# Antibody Fv variants against a Fusobacteriaceae phosphotransferase EIIA protein

A binder at this site had to cover nonpolar leucine, isoleucine and valine side chains while accommodating the arginines, lysines and acidic residues around them. The target was the phosphoenolpyruvate-dependent sugar phosphotransferase system EIIA 2 protein from Fusobacteriaceae. All structures and outcomes here reflect a computed view of the interface, not laboratory measurements.

Target sequence: MINIIDNKSVSKNEILKIMVSNMVENSDLISDKDIFYKEVLERENVGTTGIGMGVAIPHARTEVVKDIVVSVALLKRPVNFDSLDGEKVKIVILVGAPKGESKKYLELLSSLAKIFRDKKIRESILESTTTECLIEAIAEIG

Starting Fv: VH: QITLKESGPTLVKPTQTLTLTCTVSGFSLTEDFVHWIRQPPGKALEWLGVIGIPGETKYNAAFMSRLTITKDNSKNQVVLTMNNMDPVDTATYYCARRELLILHLDYWGQGTLVTVSS VL: DIQMTQSPSSLSASVGDRVTITCKASQDILLYLAWYQQKPGKAPKLLIYYADDRFTGVPDRFSGSGYGTDFTFTISSLQPEDIATYFCQQLYSLPWTFGQGTKLEIK

Folding the sequences together gives this model.
């Protein structure tokens, strides 16, 4: 699931709530929206998922997720995730995963972090002005 | 093959400064975290600190007044410096890797025993 | 700081036995707990992370369970090569803290 969020808020918690709701609206893979949202926040509170350079990868592994689900959002307004480099975030990759798929889940998180450290990929995404352009930018990721 | 290896002196006198080097291979210090942990003989492991990807550090409050962790990405080296060593600091010192988003210490160095005595 | 208390501190068992080790956290750590094996003179090796997930290459006889404050590590059928000290670690809050270890011996 890929979208541009026209956010009026600069609150991390509100962005994550919007993204979780969108995931549930577009997939049957999440059996309890409120539990998933809570567990995403709990993981975030253990340590930031803002990896730097305007990117965050919030995630949770939980019983309420049936299979790996990924959502990418481009925010119109930067949001504070307390990122490692102190920069605000415009690209958010939300990942949900079931318990029991640990190797697949860890490989996915590692791959996403490496992919989004690529400046060309980030610039292509940041220049997107429509959801269609954003989808094309994501599709060029190998 | 992911490897970490600690090197440095094995004997240090009280009040001296300890410097240990962790040399890594199979991953990049621009992508992953390196933690320092020590184990006093017959005692529990103690977490000392971590150095992150842009170079930010966090230290255990019990040691932070005398502890510095630095790195050189091009040399694949992480350096632990601990001032004012005391016999109670005798321990095996380890470096260990953590991936950016994953909360586990998956690969450890072999460790180096540092003895602090007159 | 979060204290991690292991029980028992030492254990003697026969090959083929089921071995159980417990770890209790002084406060809620959710699922952010790992189990390690340390053989004499060697570095710790990660066995279990996130309370119940086996790390790559870890045999099926090793398992973990628990959530919150009470955690269990099990070896379903003890093998001779399992002689080691086992310990837990919480990764919920800095400073990360470790259990004191359980020394496992074969009878």
């Amino acid at each position: 699931m890929i979208n541009i969020i026209d956010n009026k808020s600069v609150s991390k918690n509100e962005i994550l709530k919007i993204m979780v709701s969108n995931m549930v609206e577009n997939s049957d893979l999440i059996s309890d929206k409120d539990i998933f949202y809570k567990e995403v926040l709990e993981r975030e509170n253990v340590g930031t998922t803002g990896i730097g350079m305007g990117v965050a990868i919030p995630h949770a592994r939980t019983e309420v997720v049936k299979d790996i689900v990924v959502s990418v959002a481009l925010l119109k307004r930067p949001v504070n995730f307390d990122s490692l480099d102190g920069e605000k975030v415009k690209i958010v990759i939300l990942v949900g995963a079931p318990k029991g798929e640990s190797k697949k889940y860890l490989e996915l998180l590692s791959s996403l972090a490496k992919i989004f450290r690529d400046k060309k990929i980030r610039e292509s995404i940041l220049e997107s002005t429509t959801t269609e352009c954003l989808i094309e930018a994501i599709a060029e990721i190998g | 093959q992911i490897t970490l290896k600690e090197s440095g002196p094995t004997l240090v006198k009280p009040t001296q400064t300890l410097t240990l080097t962790c040399t890594v291979s199979g991953f990049s210090l621009t992508e992953d975290f390196v933690h320092w942990i020590r184990q006093p003989p017959g005692k529990a492991l103690e977490w000392l600190g971590v150095i992150g990807i842009p170079g930010e550090t966090k230290y255990n409050a019990a040691f932070m007044s005398r502890l510095t962790i630095t790195k050189d990405n091009s040399k694949n080296q992480v350096v632990l410096t601990m001032n004012n060593m005391d016999p109670v600091d005798t321990a095996t010192y380890y470096c260990a890797r953590r991936e950016l988003l994953i909360l586990h210490l998956d690969y450890w160095g072999q460790g180096t025993l540092v003895t602090v005595s007159s | 700081d979060i204290q991690m208390t292991q029980s028992p501190s030492s254990l003697s068992a026969s090959v083929g036995d089921r071995v159980t080790i417990t770890c209790k956290a002084s406060q809620d750590i959710l699922l952010y707990l790992a189990w390690y094996q340390q053989k004499p003179g060697k570095a710790p090796k990660l066995l279990i992370y996130y309370a119940d997930d086996r790390f790559t290459g870890v045999p099926d006889r090793f398992s973990g369970s628990g959530y919150g404050t009470d955690f269990t590590f099990t070896i379903s059928s003890l093998q001779p090569e399992d002689i080691a000290t086992y310990f837990c670690q919480q990764l919920y809050s800095l400073p990360w803290t470790f259990g004191q270890g359980t020394k496992l011996e074969i009878k």

Numbering runs sequentially along each chain, and binder residues are marked VH or VL. In the starting model, CDR-H3 occupied the centre of the site. VH Leu101 lay against target Thr49, Ile51, Ile57, His59 and Leu109, with VH Leu100, Ile102 and Leu103 covering the neighbouring surface. VL Tyr32 and Tyr92 met the target helix bearing Val46, while CDR-H1 and CDR-H2 reached target Leu84. Each variant was built on, and compared with, the best design up to that point, called the baseline.

(1) VH Glu31Ser, assessed against the target, gave essentially no change in predicted affinity. The CDR-H1 glutamate had rested against target Lys114 and Arg117 and made a backbone hydrogen bond to the latter. Serine kept no consistent contact. An acidic side chain apparently added little here, despite its basic neighbours. The starting design remained the baseline.

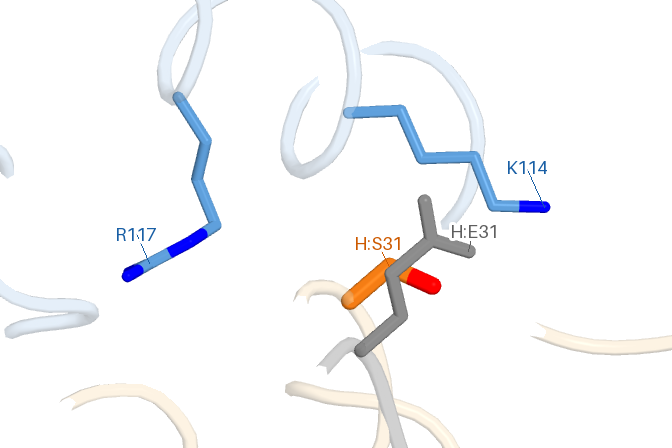
VH Glu31Ser beside target Lys114 and Arg117, with the old side chain in gray, the new one in orange and target residues in blue. Only one of the repeated predictions is pictured each time, with dashes for its possible hydrogen bonds; only those that persist from model to model count as bonds in the text.

(2) Predicted binding after VL Tyr92Glu was worse than that of the baseline. The CDR-L3 tyrosine had covered target Val46, whereas the glutamate variant could not be modelled in a reliable position. Its contacts were therefore uncertain, but trading a ring for a carboxylate beside valine plausibly removed useful nonpolar contact. Tyrosine was retained.

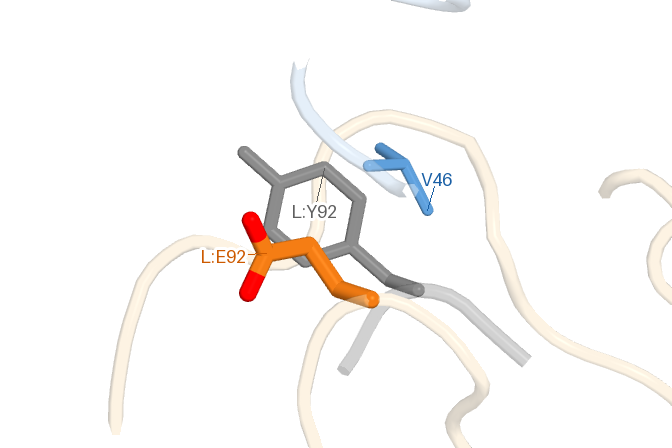
VL Tyr92Glu shown with target Val46.

(3) Following VH Ile102His and VL Asp53Ile together, the Fv was predicted to bind far more tightly. In CDR-H3, histidine preserved the isoleucine's contacts with target Leu106 and Leu109 and added hydrogen bonds to target Ser110 and the Leu106 backbone. In CDR-L2, the aspartate's salt bridge to target Arg61 and hydrogen bond to Ser102 gave way to isoleucine packing against both residues. VL Tyr50 also came against target Leu106. Histidine may suit a helix face that mixes leucines with a hydroxyl group, and isoleucine can lie along the aliphatic part of an arginine, but their contributions could not be separated. Both entered the baseline.

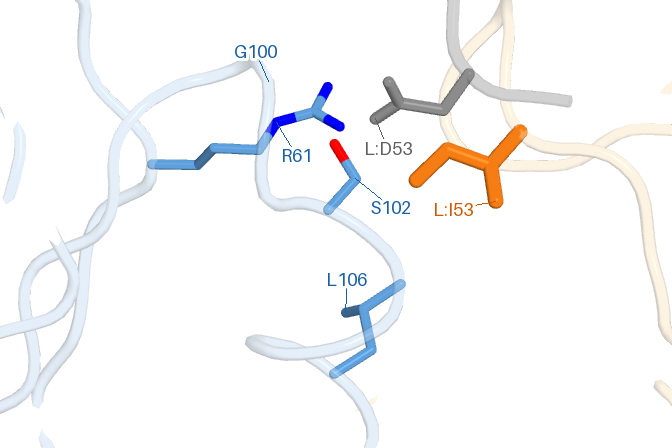
VL Asp53Ile among target Arg61, Gly100, Ser102 and Leu106.

(4) VH Glu31Tyr was modelled as probably a better binder. Tyrosine stayed against target Arg117 but lacked the glutamate's backbone hydrogen bond. Elsewhere, VH Ile53 gained contact with target Leu84, and VH His102 lost its hydrogen bond to the target Leu106 backbone. An aromatic face pairs well with arginine, which could explain why tyrosine helped where serine had not, although the CDR-H2 contact may also have contributed. The substitution was carried forward.

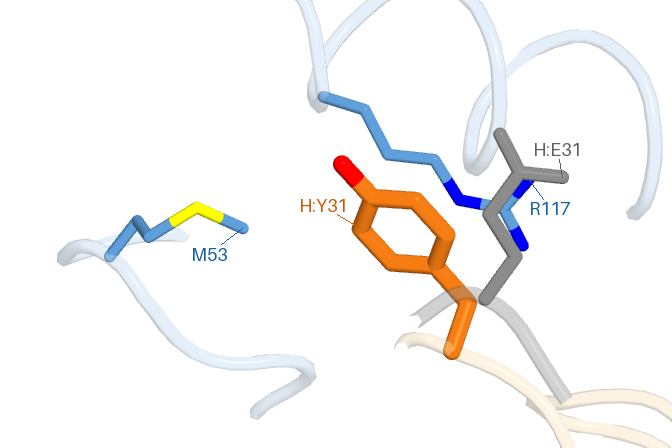
VH Glu31Tyr with target Met53 and Arg117.

(5) VL Tyr50His greatly hindered predicted binding. Both the old and the new ring at this CDR-L2 position touched target Leu106, so the contacts did not explain the loss. Possibly the smaller, more polar imidazole covered the leucine less well. The baseline kept its tyrosine.

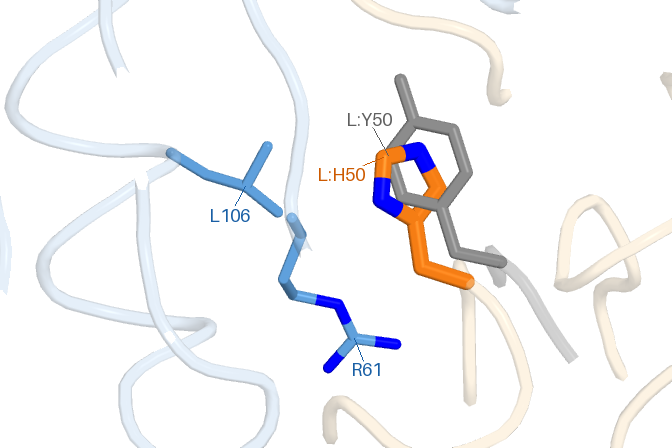
VL Tyr50His near target Arg61 and Leu106.

(6) VL Leu30Phe left the computed affinity about the same. The CDR-L1 leucine had touched target Glu42, and phenylalanine reached Lys38 as well. Hydrogen bonds appeared from VL Tyr67 to target Glu39 and from VL Tyr92 to target Glu42, along with a backbone hydrogen bond between VL Tyr50 and target Arg61. Such contacts with charged surface residues may do little more than replace interactions with water. The substitution was not adopted.

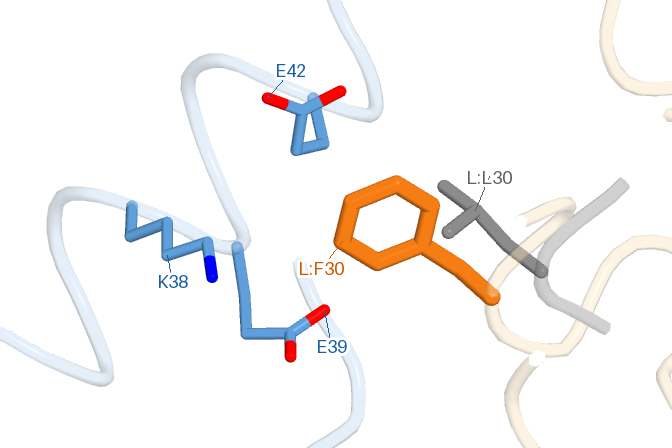
VL Leu30Phe alongside target Lys38, Glu39 and Glu42.

(7) After VL Tyr32Arg, modelled binding was far worse than that of the baseline. This CDR-L1 tyrosine had lain across target Arg43 and Val46, and no dependable arrangement emerged for its replacement. A ring can accommodate both of those neighbours, whereas arginine would bring a positive charge close to another, a plausible cause of the loss. The baseline was unchanged.

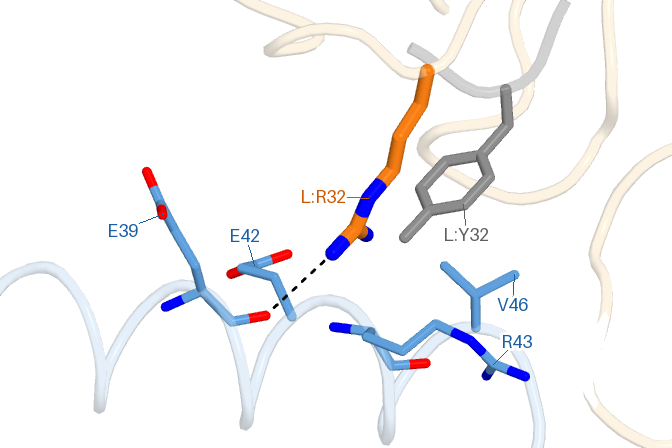
VL Tyr32Arg with target Glu39, Glu42, Arg43 and Val46.

(8) With VL Tyr49Ile, the Fv was expected to bind more tightly. The framework tyrosine had packed against target Leu106, which isoleucine only grazed, and VH Leu101 lost contact with target Ile51. These reduced contacts did not account for the gain, though a smaller side chain might have relieved crowding around target Leu106. This variant became the baseline.

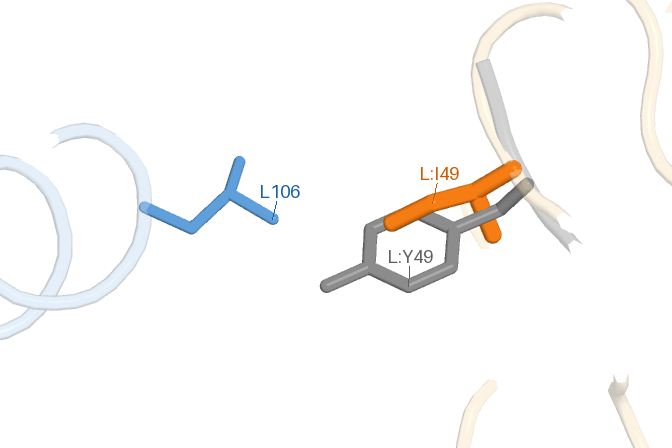
VL Tyr49Ile and target Leu106.

(9) The combination of VH Phe33Met and VH Glu99Arg hindered predicted binding. The CDR-H1 phenylalanine had covered target Leu84, but methionine found no lasting partner. In CDR-H3, arginine retained the glutamate's hydrogen bond to target Ser110 and added a salt bridge to Glu107. VH Pro54 replaced VH Ile53 against target Leu84, VH Leu101 regained target Ile51, and VL Ile53 lost a contact it had acquired with target Leu106. VH His102 recovered its bond to the target Leu106 backbone but left Leu109. Lost nonpolar packing may have outweighed the additions, although neither substitution was tested alone. Both were dropped.

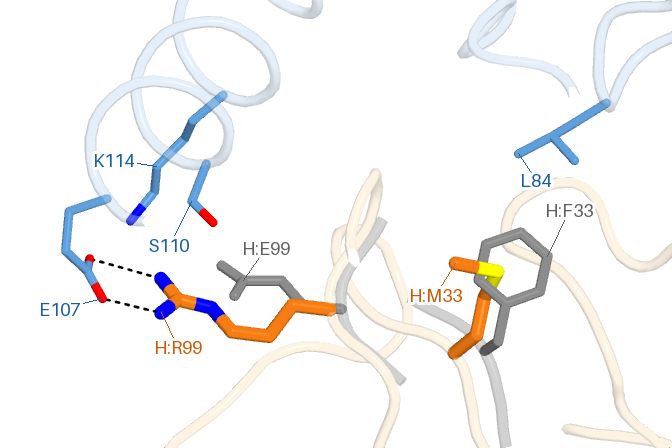
VH Glu99Arg and VH Phe33Met with target Leu84, Glu107, Ser110 and Lys114.

(10) VH Glu99Trp with VL Ile53Tyr gave a large loss in predicted affinity. Tryptophan lay against target Leu109, Ser110 and Ala113 without the glutamate's hydrogen bond to Ser110. Tyrosine kept the isoleucine's contacts with target Ser102 and Leu106 but exchanged Arg61 for Lys103. Although VH Leu101 regained target Ile51, both it and VH His102 lost target Leu109, and the histidine no longer bonded to Ser110. The bulky indole may have displaced its CDR-H3 neighbours, but the VL substitution could also have been responsible. Neither was kept.

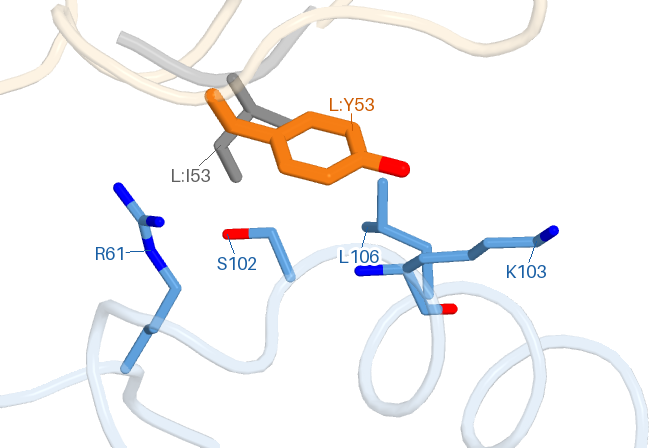
VL Ile53Tyr among target Arg61, Ser102, Lys103 and Leu106.

(11) Computed binding after VH Tyr31Asp and VH His102Leu fell below that of the baseline. Aspartate preserved the tyrosine's contact with target Arg117 and added a salt bridge to it. Leucine still touched target Leu109 but lacked the histidine's Leu106 contact and Ser110 hydrogen bond. VH Leu101 gained target Ala113, while VH Ile53 lost target Leu84. The salt bridge evidently did not offset the other changes, whichever substitution mattered more. The baseline stood.

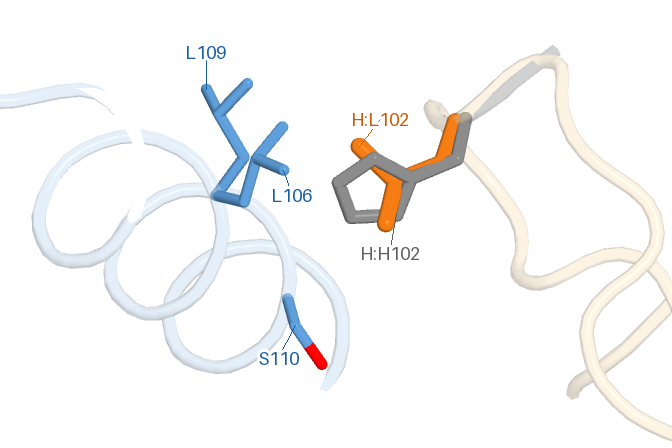
VH His102Leu beside target Leu106, Leu109 and Ser110.

(12) Following VL Tyr32Lys, the Fv was predicted to bind far less tightly. The tyrosine had covered target Arg43 and Val46, and the lysine variant could not be placed with any certainty. Together with the arginine result, this suggested that the position needed its ring, disfavoured positive charge, or both. Tyrosine again stayed.

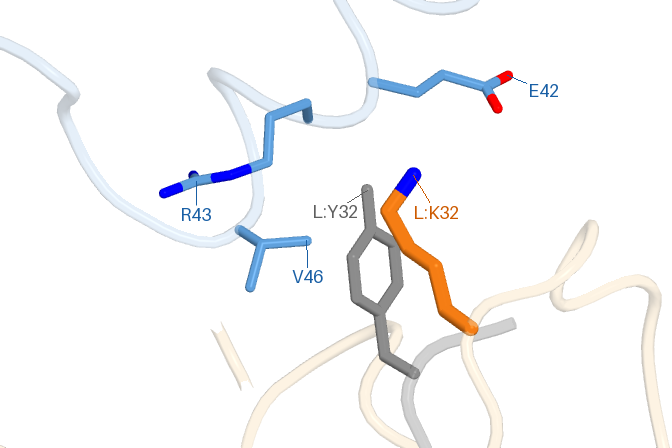
VL Tyr32Lys with target Glu42, Arg43 and Val46.

(13) VH Leu101Met with VH His102Tyr was modelled as probably a worse binder. Methionine kept target Ile57 and Leu109 and reached Ala113, but the leucine's contacts with Thr49 and His59 disappeared, as did its backbone hydrogen bond to Arg43. Tyrosine touched target Leu106 and bonded to its backbone, without the histidine's interactions with Leu109 and Ser110. The tip of CDR-H3 seemed to span the site less completely, though the cost could not be assigned to either substitution. The pair was set aside.

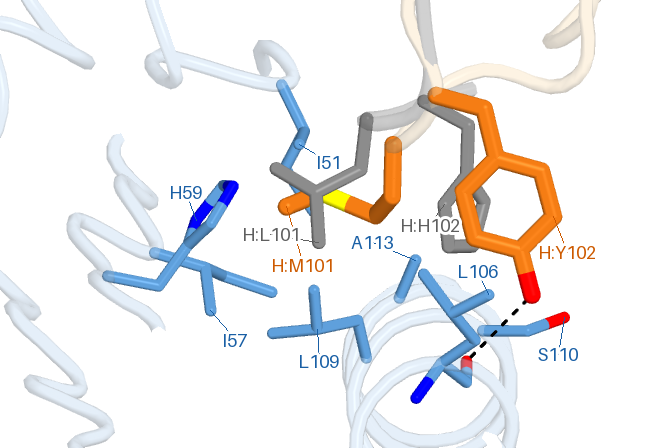
VH Leu101Met and VH His102Tyr among target Ile51, Ile57, His59, Leu106, Leu109, Ser110 and Ala113.

(14) VL Leu30Ile was roughly neutral for predicted binding. Isoleucine rested against target Glu42 just as leucine had. As with phenylalanine, the exact shape of this nonpolar side chain appeared to matter little. Leucine was retained.

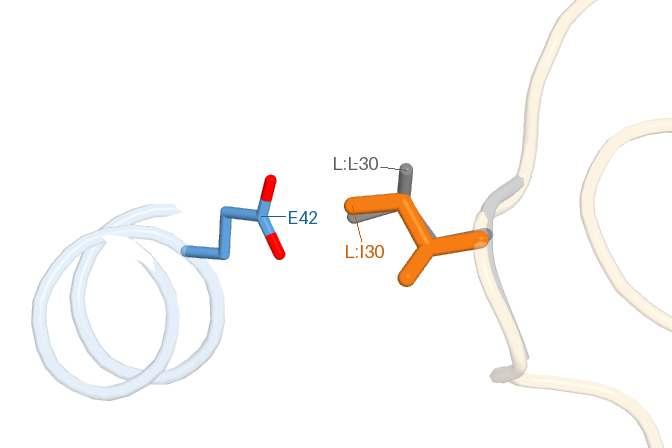
VL Leu30Ile next to target Glu42.

The best design overall was variant 8, which carried VH Glu31Tyr, VH Ile102His, VL Tyr49Ile and VL Asp53Ile. Its predicted binding was far better than that of the starting Fv, and its interface was modelled with confidence.

Final Fv: VH: QITLKESGPTLVKPTQTLTLTCTVSGFSLTYDFVHWIRQPPGKALEWLGVIGIPGETKYNAAFMSRLTITKDNSKNQVVLTMNNMDPVDTATYYCARRELLHLHLDYWGQGTLVTVSS VL: DIQMTQSPSSLSASVGDRVTITCKASQDILLYLAWYQQKPGKAPKLLIIYADIRFTGVPDRFSGSGYGTDFTFTISSLQPEDIATYFCQQLYSLPWTFGQGTKLEIK

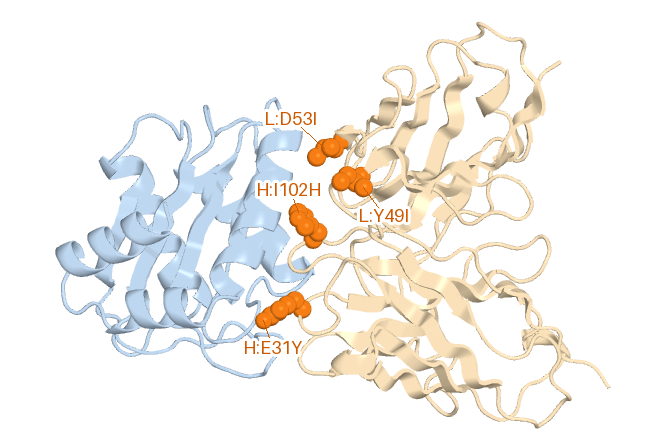
The whole final complex, with the target in pale blue, the binder in pale orange and side chains that differ from the start as orange spheres.

The predictions favoured a largely nonpolar CDR-H3, with VH Leu100 on target Ile51, VH Leu101 among target Thr49, Ile57, His59 and Leu109, and VH Leu103 on target Arg43 and Val46. Beside these they favoured hydrogen-bond partners for target Ser110, supplied by VH Glu99 and His102, with the histidine also covering target Leu106 and Leu109. The CDR-H3 preferences rested on paired substitutions, and VH Leu100 and Leu103 were never varied.

Around that centre, the models preferred tyrosine at VL 32 and 92 against target Val46, at VL 50 near target Leu106, and at VH 31 against target Arg117. Isoleucine was preferred to tyrosine at VL 49, while VL 30 accepted each nonpolar residue tried. The favoured design also placed VL Ile53 against target Arg61, Ser102 and Leu106, and covered target Leu84 with VH Phe33 and Ile53.

The predictions argued most clearly against positive charge at VL 32 and histidine at VL 50, and also against glutamate at VL 92. Large replacements at VH 99 fared poorly in both combinations tried. Although the final model had salt bridges from VH Asp32 to target Arg117 and from VL Asp52 to target Arg61, variants that gained a salt bridge while giving up existing packing were predicted to bind less well.